# Designing a minibinder for lipoate--protein ligase

The target is lipoate--protein ligase from a Spirochaetaceae bacterium, possibly just one domain of it.

Target sequence: MRIETMGKPEGCKLLRVSVELSDPAGSDSLIGWISVRGDFFAVPEEGFEALGKSLSGVRVRDLAEVFETQARKLGIKTLGISGQALQSLIEGNFHGR

Starting binder: GIRYYRRVGDEDVPYDPSEEERAVAAEKAERFRAFLEENGIESASVELESEEGYPLRFEAPKNIVRVIFLQ

Predicted structure:
């Protein structure tokens, strides 16, 4: 299932997320792929691409922890994006209210 | 400093932005420089989408931030 969502999580400017999730969509869904655009810095650029790919096979509920662990492991510095921001945007899409 | 370009095909050509474009790009370019300095990063590049709708690329070799307007 493909989900596209955008917003301004706490501490962030515009984030736009496209994600493929296993069915049914929920916090236990596996990430097939994730793509993030928006108003943030993440360097080095190639490392952030690798970070994104490393999230494939990760459950949505684990996204925040894995993102931060992988960013640290890969030496990626960010401003205006975080694992919690991405997880909140995706999980917020699950709530119809 | 800050230097401005527009991507035309495969090339980045010098560009004189409008007042609105410059205000948006300059603010983000200065934040990028500060971010690199705070993290001890000598050079880097990023692409972003501003809330104002400008797709921008920043490239920061030593002492200069190149801002490339991507449309």
């Amino acid at each position: 299932m493909r989900i596209e969502t955008m917003g301004k999580p706490e501490g962030c400017k515009l984030l736009r997320v496209s994600v493929e999730l296993s069915d049914p969509a929920g916090s236990d869904s596996l990430i097939g792929w994730i793509s993030v655009r928006g108003d943030f810095f993440a360097v080095p650029e190639e490392g952030f691409e690798a970070l994104g790919k490393s999230l494939s096979g990760v459950r949505v509920r684990d996204l925040a922890e894995v993102f931060e662990t992988q960013a640290r492991k890969l030496g990626i510095k960010t401003l205006g994006i975080s694992g919690q921001a991405l997880q909140s945007l995706i999980e917020g899409n699950f709530h119809g209210r | 400093g800050i230097r401005y370009y527009r991507r035309v095909g495969d090339e980045d050509v010098p560009y004189d932005p409008s007042e609105e474009e410059r205000a948006v790009a300059a603010e983000k370019a200065e934040r990028f420089r500060a971010f690199l300095e705070e993290n001890g990063i000598e050079s880097a590049s990023v692409e972003l989408e501003s809330e104002e709708g400008y797709p921008l690329r920043f490239e920061a070799p030593k002492n200069i931030v190149r801002v490339i307007f991507l449309q």

All structures and binding effects here are model predictions, and experiments might show otherwise.

## Design 1

Is the variant with F to Y at position 32 and E to D at position 49 a stronger predicted binder than the parent sequence, our best so far?

Result: No, weaker, so the parent sequence stays. In the binder's first helix, Y32 still rests against target F41. On its third strand, the shorter D49 keeps the backbone hydrogen bonds to target G38 and D39 but switches its salt bridge from R16 to R37. Either mutation could be responsible.

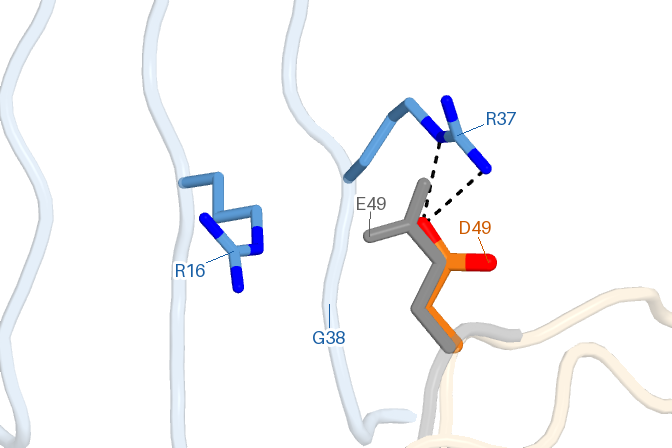
E to D at position 49 beside target R16, R37 and G38, with the old side chain gray, the new one orange and target residues blue. Here and below, any dashes link polar atoms that lie close in one sampled model; the text goes by what most predictions agree on, which may be fewer bonds.

## Design 2

Would E to Y at position 47 and A to Y at position 60 hurt how the binder sticks?

Result: No, likely no real effect, and neither is kept. Y47 removes a negative charge near target E45 and makes a hydrogen bond to it involving the backbone. Position 60, on the fourth strand, has no lasting target contact either way.

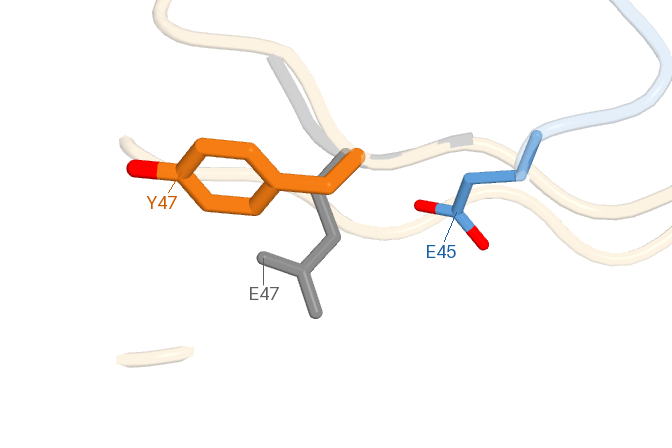
E to Y at position 47, with target E45.

## Design 3

Do F to G at position 35 and F to Y at position 58 damage binding?

Result: They do; predicted binding suffers badly, and both are dropped. The binder cannot be placed reliably. Its helical F35 had touched target F41, V43, K77, T78 and L79, and glycine has no side chain to cover that patch. Y58 may also contribute, adding a hydroxyl to a ring that lay against F41.

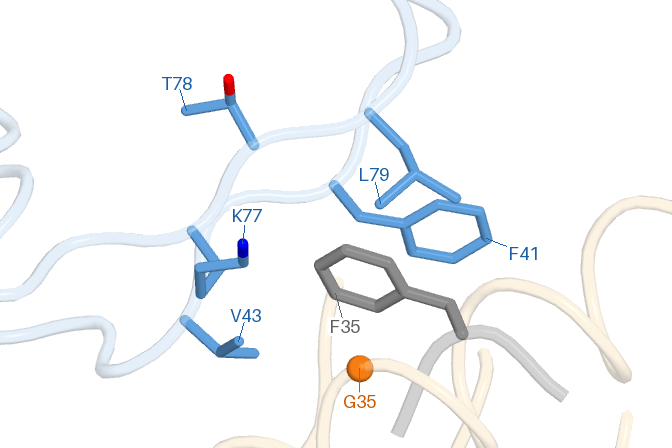
F to G at position 35, with target F41, V43, K77, T78 and L79.

## Design 4

Would L to K at position 48 and R to D at position 57 strengthen the binder's grip?

Result: No, the modelled grip is far weaker, with no dependable pose, so the parent sequence stands. Binder L48 lay against target F41, and R57 paired with target E45. A charge beside the ring and an acid facing an acid are both plausible costs.

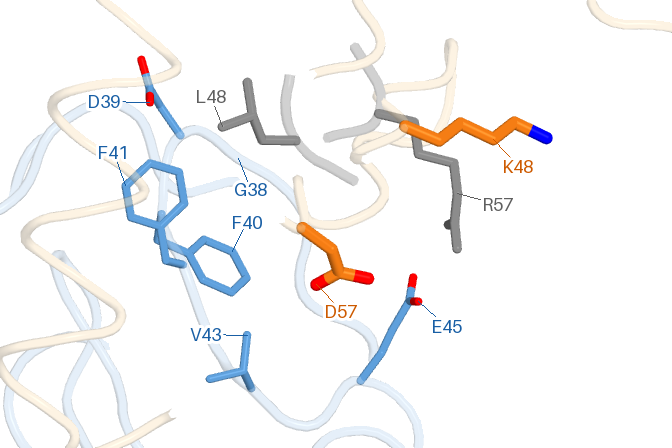
R to D at position 57 and L to K at position 48, laid onto the parent's pose near target F41 and E45.

## Design 5

Do N to Y at position 39 and R to Y at position 57 undermine what the parent sequence does well?

Result: Yes, severely in the prediction, and both are discarded. Binder Y39 touches target K77 as asparagine did, but neutral Y57 only grazes E45. Both replacements of R57 give up its salt bridge, which suggests that it matters, though neither comes alone.

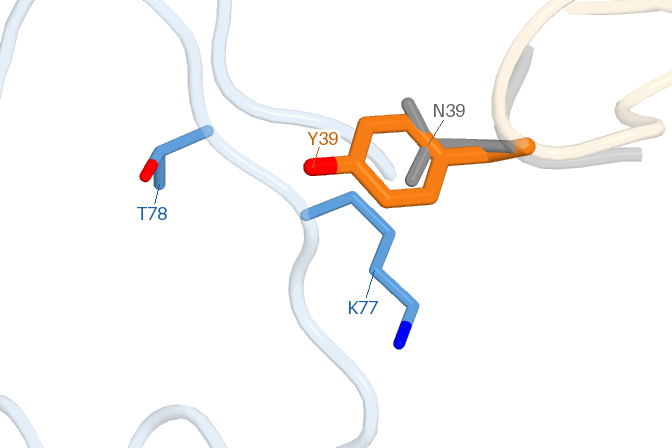
N to Y at position 39, with target K77 and T78.

## Design 6

Is the variant with F to L at position 35 and A to W at position 44 a stronger binder?

Result: No, it is predicted to be far weaker and is set aside. No convincing pose emerges. Leucine may cover too little of binder F35's patch, or tryptophan may crowd target V43, where the small A44 sat.

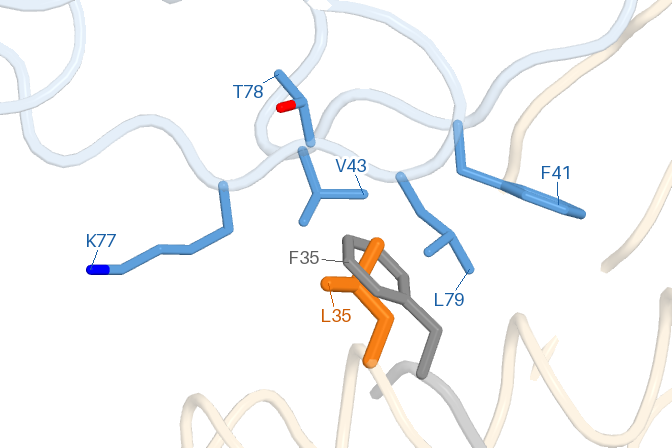
F to L at position 35, with target F41, V43, K77, T78 and L79.

## Design 7

Would F to M at position 35 and A to V at position 44 hurt binding?

Result: Yes, they are predicted to hurt greatly, and neither is kept. Binder V44 still meets target V43. M35 reaches K77, T78 and L79 but loses F41 and V43, suggesting that a broad ring is needed to span the patch.

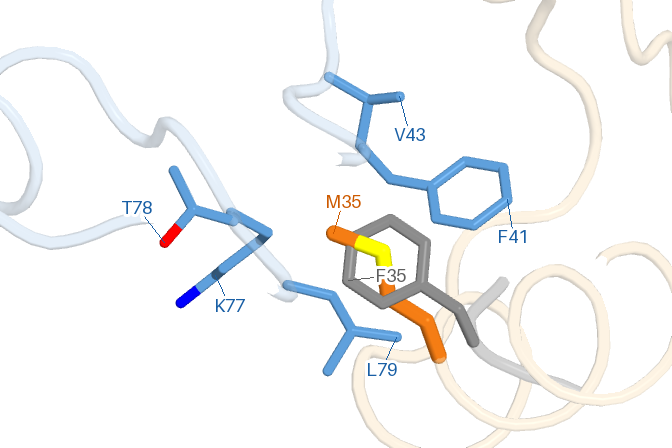
F to M at position 35, with target F41, V43, K77, T78 and L79.

## Design 8

Do E to Y at position 49 and S to E at position 50 damage binding?

Result: They don't; computed binding is stable, and the parent sequence remains. Binder Y49 gives up the salt bridge to target R16 and the backbone bond to D39, but lies against R37, which may compensate. E50 brings a like charge near target D39.

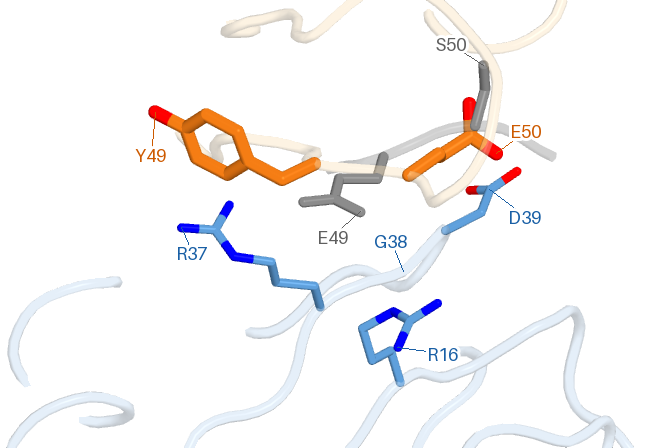
E to Y at position 49 and S to E at position 50, with target R16, R37, G38 and D39.

## Design 9

Would R to A at position 31 and S to T at position 50 strengthen the grip?

Result: Yes, predicted binding strengthens, and this becomes the parent sequence. Helical A31 keeps the contact with target F41 while removing a positive charge near K13, probably easing repulsion. T50, like serine, only brushes target D39. Nearby, binder E51 gains hydrogen bonds to target L14 and D39, while binder F58 loses contact with F41.

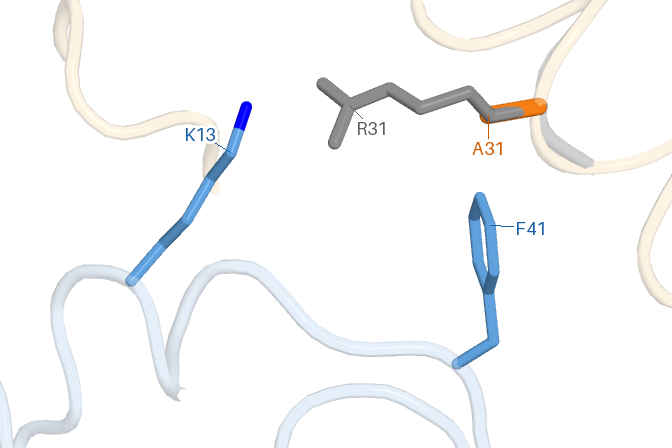
R to A at position 31, with target K13 and F41.

## Design 10

Do T to Y at position 50 and E to R at position 51 undermine the parent sequence?

Result: Yes, predicted binding falls sharply, no reliable pose remains, and both are dropped. The binder's loop residue E51 had paired with target K8 and touched K13, so arginine would probably be repelled there. The bulk of Y50 may add to the problem.

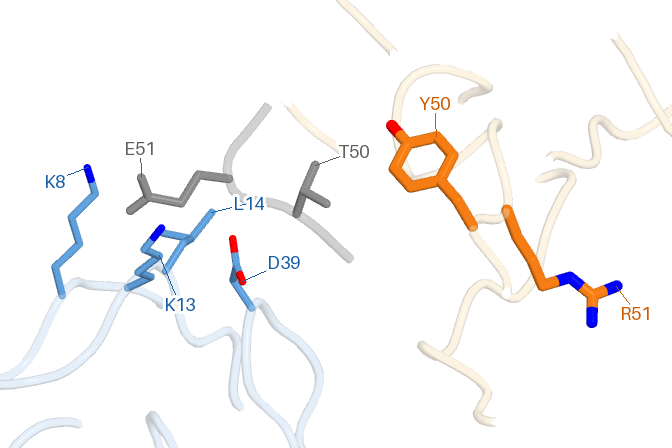
E to R at position 51 and T to Y at position 50, laid onto the parent's pose near target K8, K13, L14 and D39.

## Design 11

Is the variant with L to Q at position 48 and T to H at position 50 a stronger binder?

Result: No, far weaker in the model, so the parent sequence holds. Binder Q48 adds hydrogen bonds to target D39 and F40, but H50 makes only glancing contacts, and E51 loses its bonds to L14 and D39. The new bonds may not repay the cost of burying a polar group beside F41.

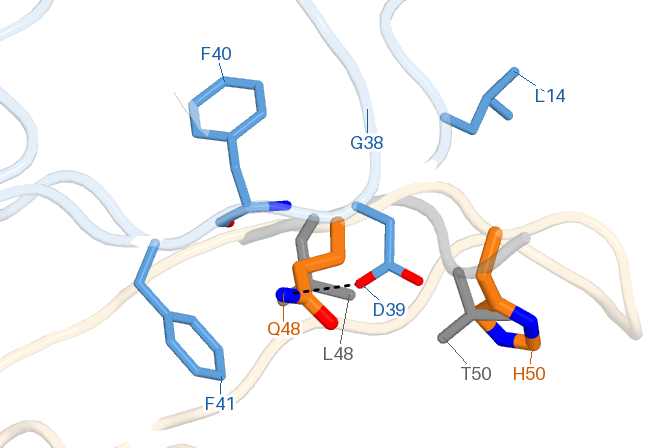
L to Q at position 48 and T to H at position 50, with target L14, D39, F40 and F41.

## Design 12

Would F to L at position 32 and E to W at position 49 hurt binding?

Result: No, likely no real effect, and neither is adopted. Binder L32 keeps a nonpolar contact with target F41. W49 loses the R16 salt bridge but lies along R37 and G38 with its backbone bonds intact. Again, a ring seems able to stand in for the acid.

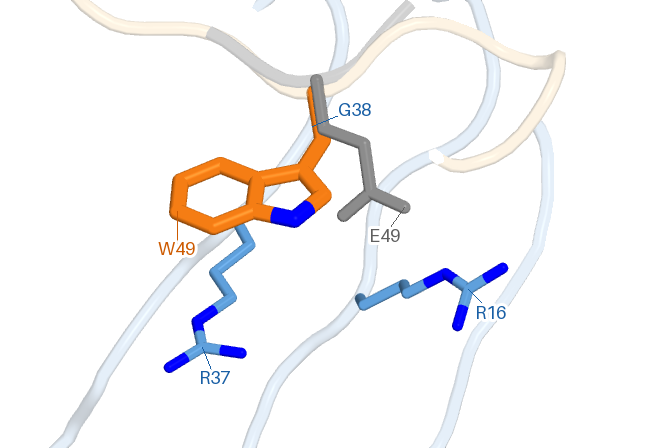
E to W at position 49, with target R16, R37 and G38.

## Design 13

Do L to I at position 48 and F to L at position 58 damage binding?

Result: They don't; predicted binding improves, giving a new parent sequence. Binder I48 stays against target F41, and L58 reaches that ring where F58 no longer did. Binder F32 also gains target V43, and E49 gains R37. Together, the branched side chains may fit around F41 more snugly.

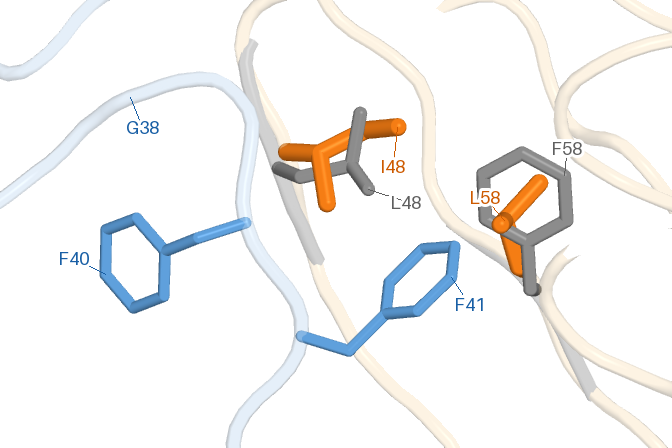
L to I at position 48 and F to L at position 58, with target G38, F40 and F41.

## Design 14

Would F to M at position 32 and S to H at position 45 strengthen the grip?

Result: No, the predicted grip weakens greatly, and both are discarded. The binder's placement becomes uncertain. Its F32 had covered target F41 and V43, while S45 only skimmed V43 and E45. Flexible methionine or bulkier histidine could be the cause.

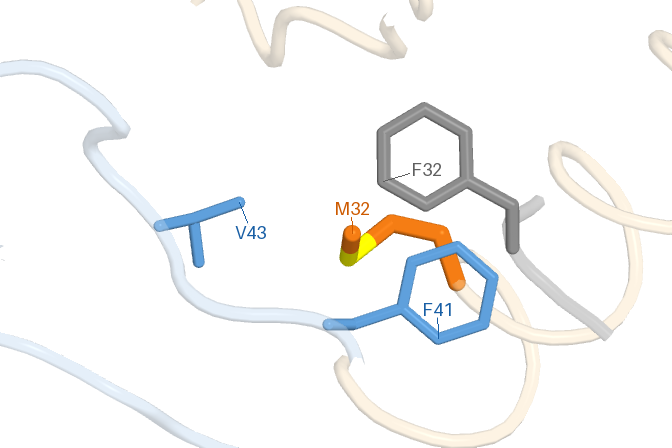
F to M at position 32, with target F41 and V43.

## Design 15

Do A to E at position 31 and E to S at position 51 undermine the parent sequence?

Result: Yes, predicted binding declines, and neither is kept. Binder E31 gains a salt bridge with target K13, but S51 loses the one with K8 and most of its other contacts. The loss at the loop appears to outweigh the gain on the helix.

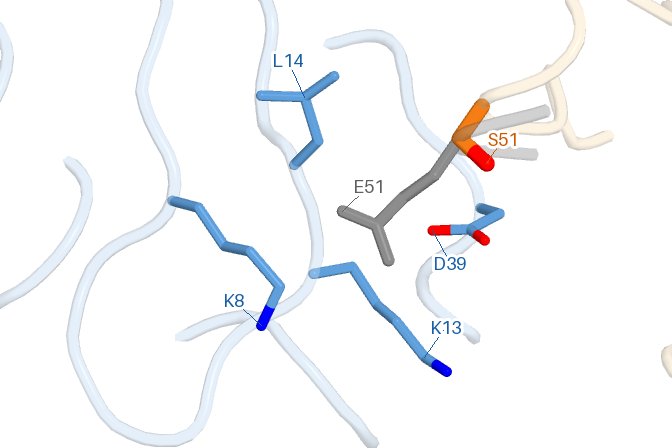
E to S at position 51, with target K8, K13, L14 and D39.

## Design 16

Is the variant with F to H at position 32 and E to S at position 49 a stronger binder?

Result: No, it is computed to be far weaker, so the parent sequence stays. The more polar binder H32 keeps target F41 but loses V43. S49 retains its backbone bonds, yet offers R16 and R37 neither a charge nor a ring.

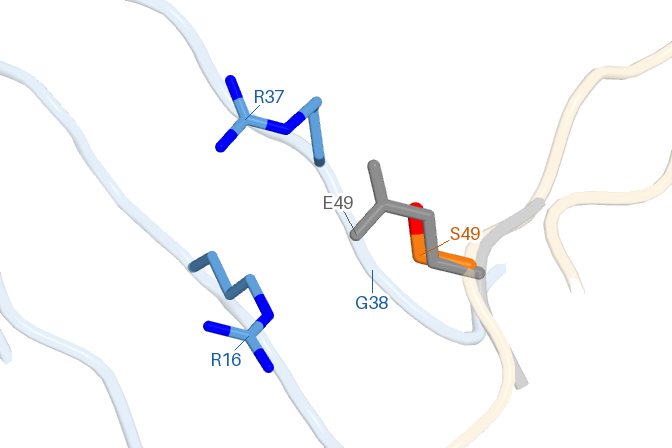
E to S at position 49, with target R16, R37 and G38.

## Design 17

Would T to S at position 50 and L to F at position 58 hurt binding?

Result: Yes, these two reversions are predicted to hurt and are dropped. Binder F58 lacks leucine's contact with target F41. S50 hardly touches the target, so direct contacts say little about its share.

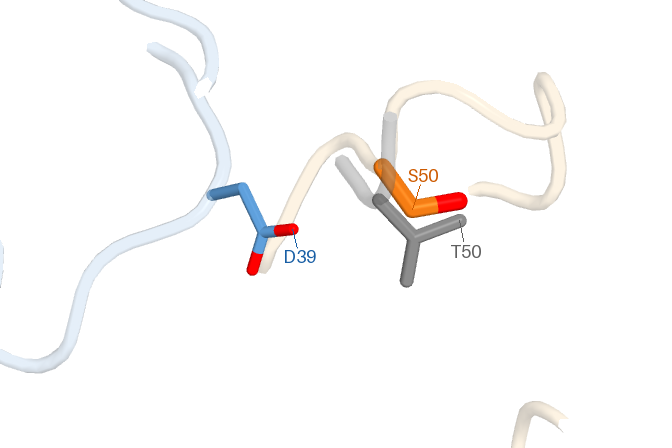
T to S at position 50, with target D39.

## Design 18

Do V to W at position 46 and P to A at position 61 damage binding?

Result: They don't; predicted binding improves, and both are kept. Binder V46 touched only target F41. W46 spreads over F40, F41, A42, E45 and F48 and hydrogen-bonds to the F40 backbone. Position 61 has no steady target contact, so tryptophan is the likelier source, though the two are not tested apart.

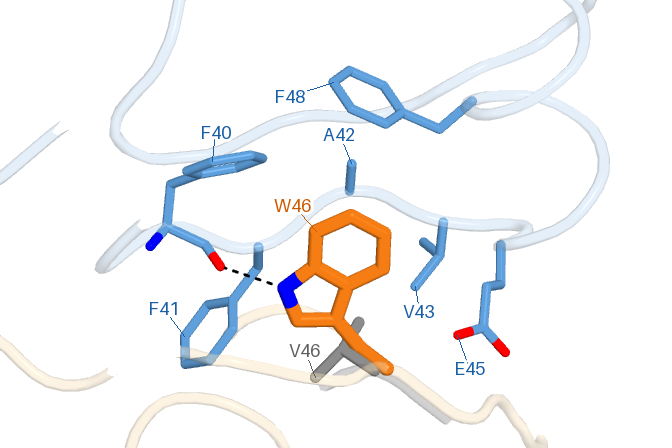
V to W at position 46, with target F40, F41, A42, V43, E45 and F48.

## What this target wants

The best design is design 18, predicted to bind far better than the start. It carries A31, W46, I48, T50, L58 and A61.

Final binder: GIRYYRRVGDEDVPYDPSEEERAVAAEKAEAFRAFLEENGIESASWEIETEEGYPLRLEAAKNIVRVIFLQ

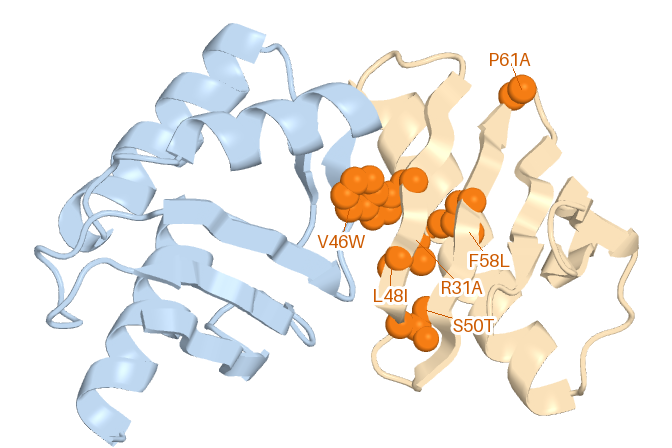
The final complex, with the target pale blue, the binder pale orange and side chains that differ from the start as orange spheres.

Since mutations come in pairs, preferences at single positions are inferences. The predictions favor a nonpolar cluster around target F41 and V43: binder F35, F32 (or perhaps leucine), small A31 and A44, large W46 and branched I48. They also favor L58, although its contact with F41 is not evident in the final model.

Around that core, they favor backbone pairing of binder position 49 with target G38 and D39, carrying glutamate or an aromatic ring toward R16 and R37. Binder E51 suits target K8, and binder R57 suits target E45.

The predictions argue against replacing binder F35, putting polar side chains at 32 or 48, enlarging 44, placing rings at 50, shortening 49, or removing the charges at 51 and 57.